# Nanobody mutations against a Micrococcales VapC toxin

The target is a VapC family toxin of a type II toxin-antitoxin system from Micrococcales.

Target sequence: MIVLDTNVVSEPLSRVPDQNVLRWIAEHATDLAITSITVAELRFGVQRMTEGRRRDHLAAAVHDLIVGAAERILPFDAEAADTAGRLRARRESVGRLVSAEDTMIAAICLAGGHALATRNTRDFDDAGVELHNPWAD

Starting nanobody, numbered sequentially rather than by an antibody scheme: EVQLQESGGGLVQAGGSLRLSCAASGSGFRIVVMGWYRQAPGKQREVVAVIHRDGDADYVDSVKGRFTISRDNAKNTVYLQMNSLKPEDTAVYYCNVFVFNPGIRVEWGKGTLVTVSS

Predicted starting complex, target first:
């Protein structure tokens, strides 16, 4: 499958979505997945918003995503966690630190043999993950 | 499966008006975002306007004040009221919809031609 990072799955919810990203999502729709890490990031982002109609709308959209993705929400399990520890140590030793969340997403992809769709392919080019950049096509 | 049908395109004189509509048919989905895009000859497809389910809308600068996007959630239909049309608005206009349930999906219509003559 192709795992979407949080930025990719969020793009359709932006004020003016990038047309390359929307086309890319449409072309790959049957192969898409997200991680439990992205679910946590999306819920956090919504819950920290000022109460109001926009927050309620985005909360409903995140709920729809969780329900609709179902079996395509990949867990951060023991194998992924072991992989994340190894990846973090290797990247630290060469000075290529990324966020813990990005490391966990990459580790889920490595452990499960999935590709990763991200805008920041340079952050992951040494991780051994097949990369897609929906903004670059 | 979501299917989209645009209508309302045609030939109009500069300064005139057109109203586009796009109905989404099918069952078992809830549309989060609807939009209008356009592609002029020899150019890339570009965003015109988007509207969220709560009615929050946004527009590209070149159409602000002239175009209005609206949606009818009960009919799963999006509209584009185009006023004060200019020859540079000539394009094929596409609607799209974005759905999270079932699955992460973007669906495009087949397009409707708008021609604005001077």
């Amino acid at each position: 499958m192709i795992v979407l990072d949080t930025n990719v799955v969020s793009e359709p919810l932006s004020r003016v979505p990038d047309q390359n990203v929307l086309r890319w999502i449409a072309e790959h729709a049957t192969d898409l997945a997200i991680t439990s890490i992205t679910v946590a990031e999306l819920r956090f982002g919504v819950q920290r918003m000022t109460e109001g109609r926009r927050r309620d709308h985005l909360a409903a959209a995140v709920h729809d995503l969780i329900v609709g993705a179902a079996e395509r929400i990949l867990p951060f399990d023991a194998e992924a966690a072991d992989t994340a520890g190894r990846l973090r140590a290797r990247r630290e030793s060469v000075g290529r630190l990324v966020s813990a969340e990005d490391t966990m997403i990459a580790a889920i992809c490595l452990a499960g043999g999935h590709a990763l769709a991200t805008r920041n392919t340079r952050d992951f080019d040494d991780a051994g993950v097949e990369l897609h950049n929906p903004w670059a096509d | 499966e979501v299917q989209l049908q645009e209508s309302g395109g045609g030939l109009v004189q500069a300064g005139g008006s057109l109203r586009l509509s796009c109905a989404a048919s099918g069952s078992g989905f809830r549309i989060v975002v609807m939009g209008w895009y356009r592609q002029a000859p020899g150019k890339q497809r570009e965003v015109v306007a988007v509207i969220h389910r709560d009615g929050d809308a946004d527009y590209v600068d070149s159409v602000k004040g002239r175009f209005t996007i609206s949606r009818d959630n009960a009919k799963n239909t999006v509209y584009l009221q185009m006023n004060s049309l200019k020859p540079e608005d000539t394009a094929v206009y596409y609607c799209n919809v974005f759905v999270f349930n079932p699955g992460i999906r973007v669906e495009w219509g087949k397009g409707t031609l708008v021609t604005v003559s001077s």

Every structure and every effect on binding described here is computed, not measured.

Step 1. The mutation p.Val50Asp, in CDR2, is predicted to be severely damaging. In the starting design, Val50 rests against target Pro17, whereas the aspartate variant cannot be placed on the target with confidence. The likely trouble is that a carboxylate beside a proline ring gives up water and finds no partner in return. The starting design remains the running best.

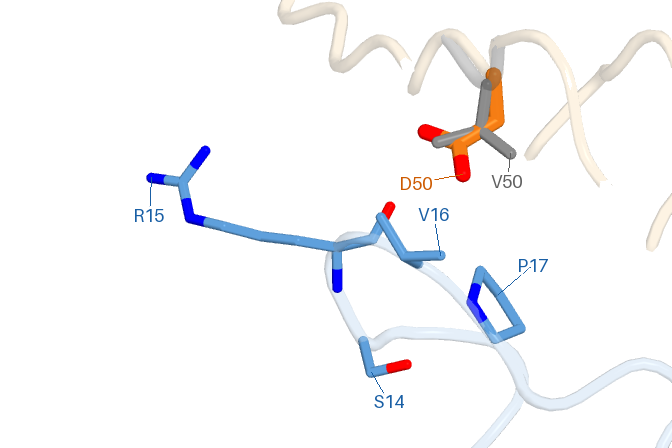
Close-up of p.Val50Asp laid onto the earlier design's pose, with the old side chain in gray, the new one in orange, and target Ser14, Arg15, Val16 and Pro17 in blue. In every panel, a dashed line is a polar contact in that particular model; the text follows the consensus of the predictions, so the two can differ.

Step 2. Also in CDR2, p.Asp58Lys is predicted to weaken binding. Asp58 lies against target Arg15 and Val16, and the lysine variant has no reliable pose to compare with that. Repulsion between the new positive charge and the arginine is a reasonable inference. The aspartate stays.

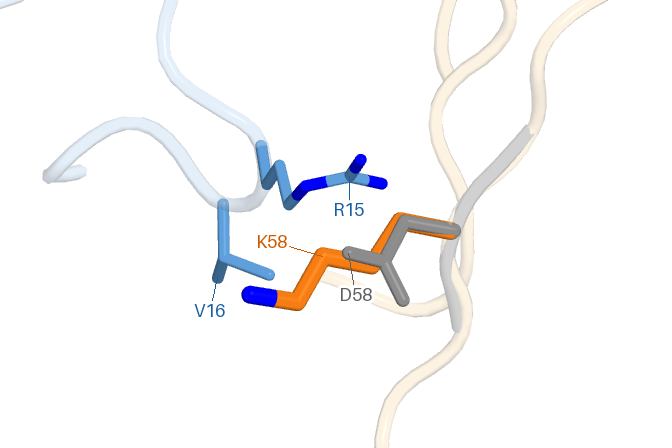
The p.Asp58Lys variant laid onto the earlier design's pose, beside target Arg15 and Val16.

Step 3. The CDR2 mutation p.His52Phe is predicted to strengthen binding and becomes the running best. His52 touches target Leu13 and hydrogen-bonds to target His57. Phenylalanine loses that bond but keeps both neighbors and reaches target Leu58, which suggests that nonpolar contact is worth more in this leucine-lined patch. The surroundings adjust too: binder Val32 meets target Ala61, and binder Asp56 trades its salt bridge with target Arg54 for a hydrogen bond to His57.

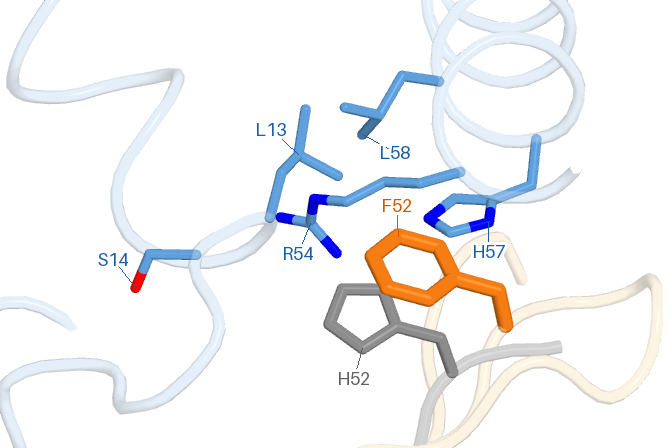
The site of p.His52Phe, with target Leu13, Arg54, His57 and Leu58.

Step 4. Together, p.Val32Thr in CDR1, p.Asp58Leu in CDR2 and p.Phe100Tyr in CDR3 are predicted to weaken binding greatly. In the running best, Val32 touches target Ala61, Asp58 now forms salt bridges with target Arg15 and Arg54, and Phe100 lies along target Asp64, Leu65 and Gly68. No dependable pose emerges for the variant. Adding hydroxyls against a largely nonpolar helix face could hurt, as could placing leucine between arginines, but the effects cannot be separated. None is kept.

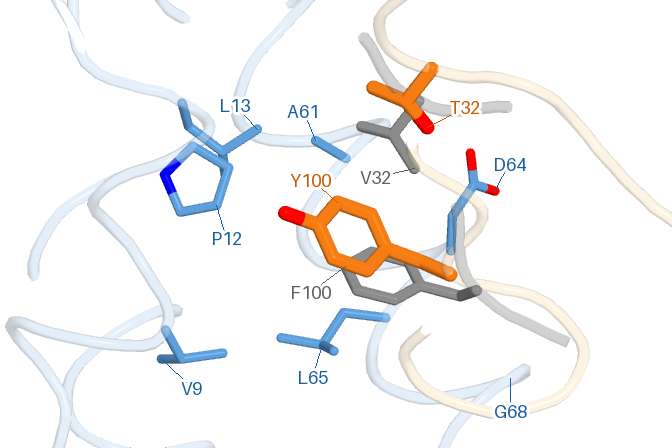
The mutations p.Phe100Tyr and p.Val32Thr, near target Leu13, Ala61, Asp64, Leu65 and Gly68.

Step 5. Together, p.Val32Ile in CDR1, p.Phe52Leu in CDR2 and p.Phe100Val in CDR3 are predicted to be highly advantageous, and all are carried forward. Ile32 extends beyond target Ala61 to Asp64 and Leu65. Leu52 keeps target His57 and Leu58 but leaves Leu13, while Val100 keeps target Leu65 and Gly68 but leaves Asp64. Binder Asp56 also regains its salt bridge with target Arg54. Trimming the aromatic rings may let the longer isoleucine settle against the helix, though no single mutation can take the credit.

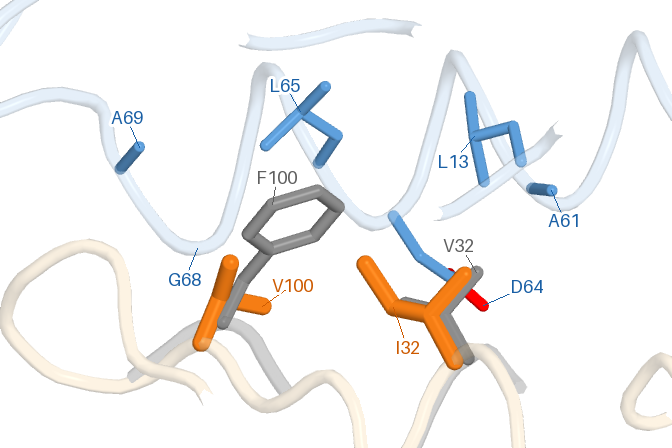
The mutations p.Phe100Val and p.Val32Ile, near target Ala61, Asp64, Leu65 and Gly68.

Step 6. In CDR2, p.Asp58Asn is predicted to be tolerated, leaving binding about the same. The salt bridges to target Arg15 and Arg54 disappear, but asparagine stays against Arg15 and hydrogen-bonds to its backbone. A neutral polar group can apparently stand in for the negative charge. With nothing gained, the running best keeps Asp58.

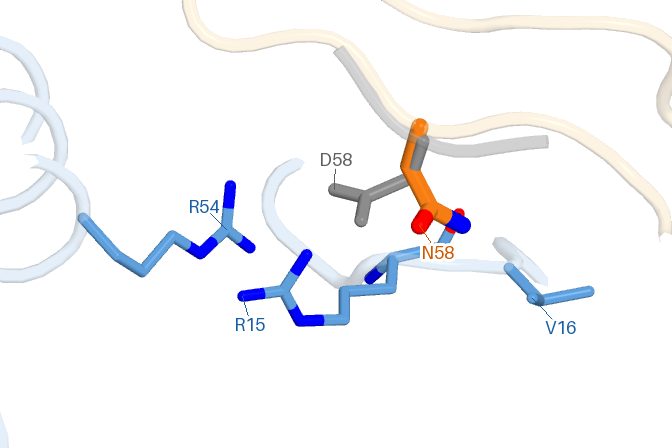
A view of p.Asp58Asn with target Arg15, Val16 and Arg54.

Step 7. Combining p.Ile32Leu and p.Val33Phe in CDR1 with p.Phe98Ile in CDR3 is predicted to be very damaging. Beforehand, Ile32 sits against target Ala61, Asp64 and Leu65, and Phe98 covers target Pro12 and Leu13, which binder Val33 only grazes. The variant's placement is too uncertain to give new contacts. Crowding at position 33, loss of the ring at 98 and altered branching at 32 are all possible causes, and the set is dropped.

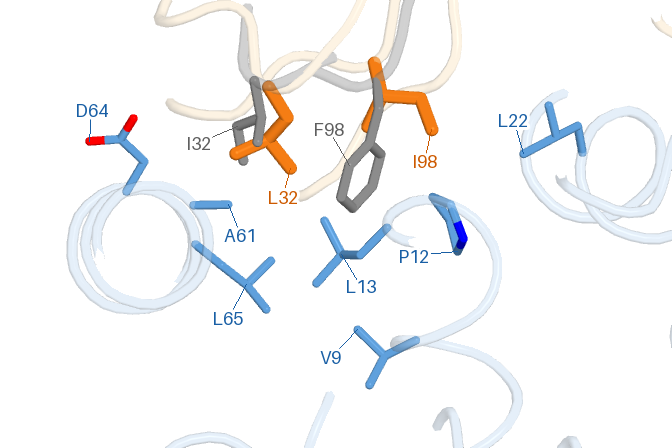
The mutations p.Ile32Leu and p.Phe98Ile, with target Pro12, Leu13, Ala61, Asp64 and Leu65.

Step 8. On its own, p.Val33Ile in CDR1 is predicted to weaken binding sharply. Where valine just brushes target Pro12 and Leu13, isoleucine makes fuller contact with Leu13, and binder Asp54 gains a hydrogen bond to target His57. These contacts do not explain the loss, although there may simply be little room for anything larger. Val33 is retained.

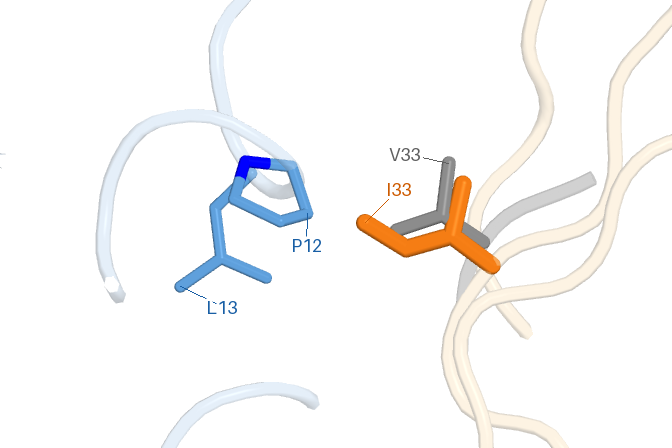
Close-up of p.Val33Ile beside target Pro12 and Leu13.

Step 9. The CDR3 mutation p.Arg105Phe is predicted to be damaging. Both side chains lean on target Ala29, and the variant adds hydrogen bonds from binder Asp54 to target His57 and between the backbones of binder Asn101 and target Gly68. Again, the contacts give no clear reason. The position may be partly exposed to water, which would suit arginine better, and Arg105 stays.

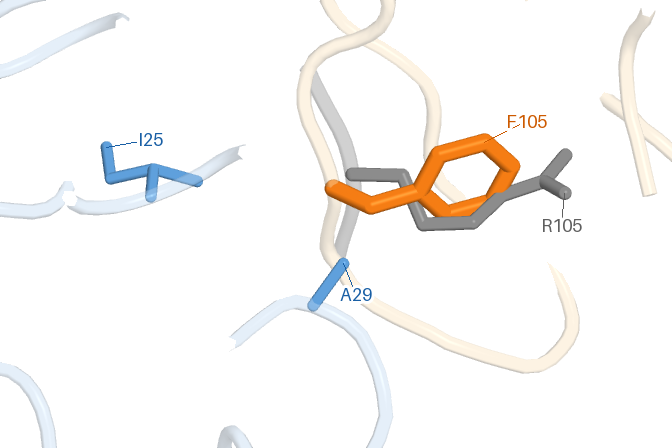
The site of p.Arg105Phe, with target Ile25 and Ala29.

Step 10. Back in CDR2, p.Val50Ala is predicted to weaken binding and is not kept. Valine reaches target Pro17, while alanine holds no consistent contact, and a new hydrogen bond from binder Asp54 to target His57 does not make up the difference. Taken with the aspartate variant, this suggests that position 50 needs a nonpolar side chain long enough to meet the proline.

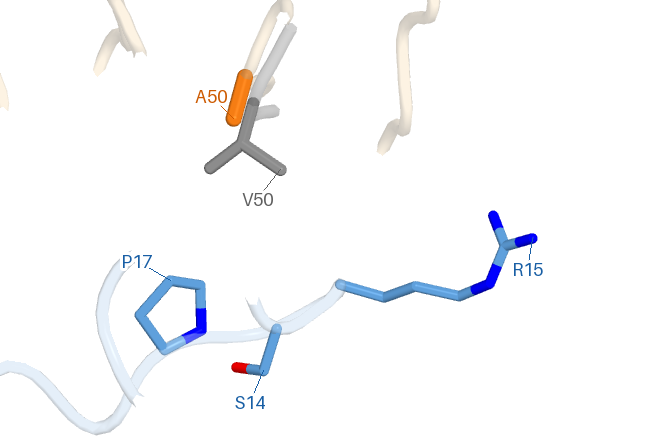
A view of p.Val50Ala with target Ser14, Arg15 and Pro17.

Step 11. In CDR1, p.Ile32Phe is predicted to be severely damaging. Isoleucine fits against target Ala61, Asp64 and Leu65, but with phenylalanine the nanobody finds no convincing position. A rigid ring is probably too bulky for the space against this helix. The running best keeps Ile32.

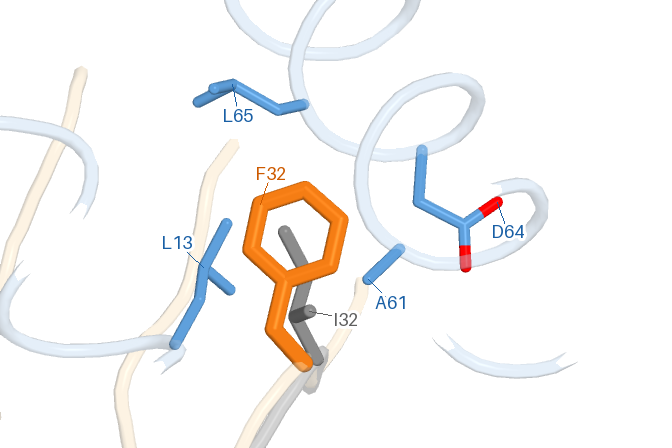
Close-up of p.Ile32Phe among target Leu13, Ala61, Asp64 and Leu65.

Step 12. The mutation p.Gly103Ser, in CDR3, is predicted to weaken binding. Glycine and serine both make only glancing contact with target Arg72, so the interface offers no explanation. The loop may rely on a backbone conformation that glycine adopts more easily. Gly103 remains.

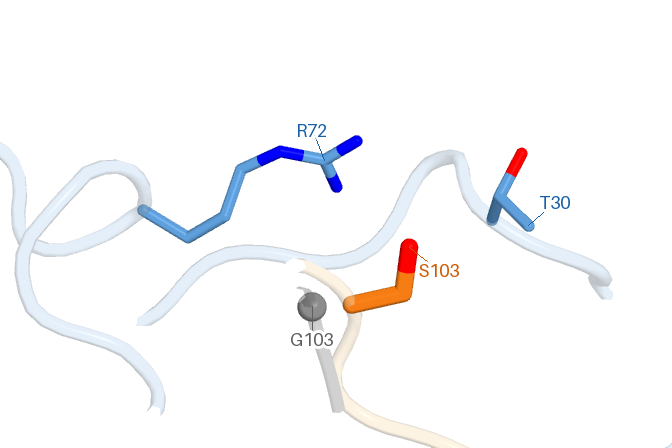
The site of p.Gly103Ser, with target Thr30 and Arg72.

Step 13. At the neighboring position, p.Ile104Leu is predicted to be damaging and is set aside. Isoleucine touches Ala33 and Ile34 on a target strand as well as Ala69 on a target helix, whereas leucine retains only Ala69. The side chains are isomers, so shape is the likely issue: moving the branch point seems to cost the contact with the strand.

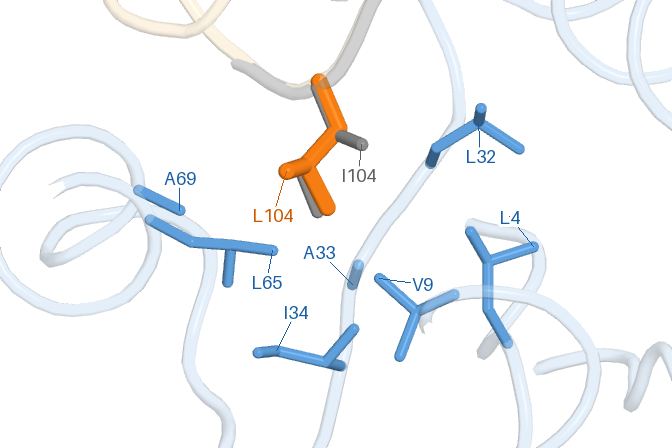
A view of p.Ile104Leu with target Ala33, Ile34, Leu65 and Ala69.

Step 14. The combination of p.Asp54Ser and p.Asp58Asn in CDR2 with p.Val106Phe in CDR3 is predicted to weaken binding greatly. Ser54 stays against target His57 and adds a hydrogen bond to it, while Asn58 exchanges the salt bridges for a hydrogen bond to target Arg15. Phe106 meets the same target Leu22, Ile25 and Ala26 as valine, and binder Tyr37 gains contact with target Gln19. Nothing in these contacts clearly accounts for so large a loss. The running best is unchanged.

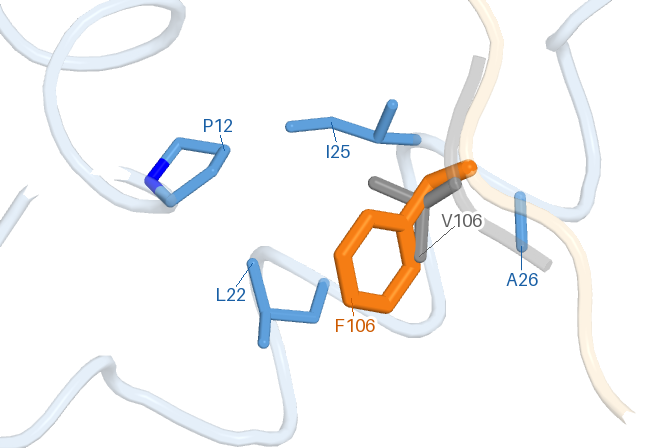
Close-up of p.Val106Phe beside target Pro12, Leu22, Ile25 and Ala26.

Step 15. Alone, p.Asp54Ser is predicted to be tolerated, with essentially no change, so Asp54 stays. Both residues lie against target His57, and serine also hydrogen-bonds to it. Since p.Asp54Ser and p.Asp58Asn are each tolerated separately, p.Val106Phe is the likeliest cause of the loss in step 14, perhaps through crowding against the target helix. An effect of the combination cannot be excluded.

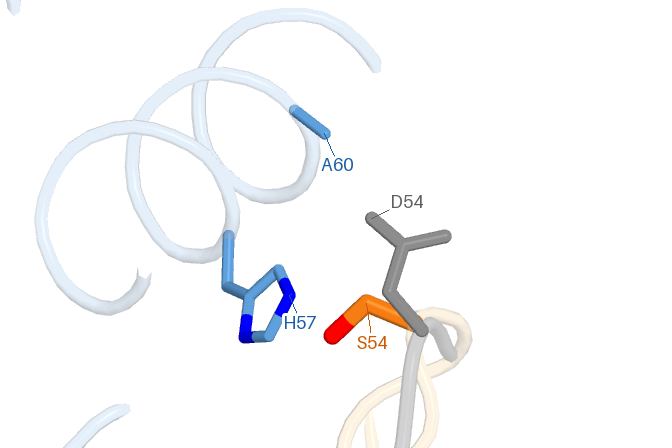
The site of p.Asp54Ser, with target His57 and Ala60.

The best design overall comes from step 5. It differs from the start by p.Val32Ile, p.His52Leu and p.Phe100Val, and is predicted to bind far better, with a confidently modelled interface.

Final sequence: EVQLQESGGGLVQAGGSLRLSCAASGSGFRIIVMGWYRQAPGKQREVVAVILRDGDADYVDSVKGRFTISRDNAKNTVYLQMNSLKPEDTAVYYCNVFVVNPGIRVEWGKGTLVTVSS

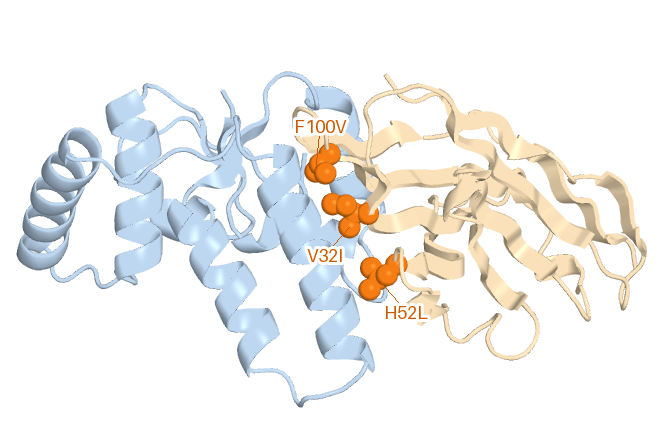
The whole final complex, with the target in pale blue, the binder in pale orange, and the side chains that differ from the start as orange spheres.

Against this target, the predictions favor compact aliphatic side chains along the helical stretch from His57 to Ala69. Binder Ile32, Leu52 and Val100 cover that surface, with the evidence supporting them as a set, and Ile104 reaches across to the adjacent strand. Further nonpolar contact comes from binder Val50 on target Pro17, binder Phe98 on target Pro12 and Leu13, and binder Val106 on target Leu22, Ile25 and Ala26. The nanobody's framework residues Tyr37, Arg45, Val47 and Trp108 also touch the target but are untested.

Near target Arg15, Arg54 and His57, the predictions favor acidic or neutral polar partners. Binder Asp56 and Asp58 form salt bridges there, and asparagine at 58 or serine at 54 is individually tolerated. Binder Arg30, also untested, pairs with target Asp64.

The predictions argue against an acidic or shortened side chain at binder position 50, a positive charge at 58, an aromatic ring at 32 or 105 and probably 106, and extra bulk at 33. They also favor keeping glycine at 103 and isoleucine at 104. Side-chain shape appears to matter more on this surface than added hydrophobic bulk.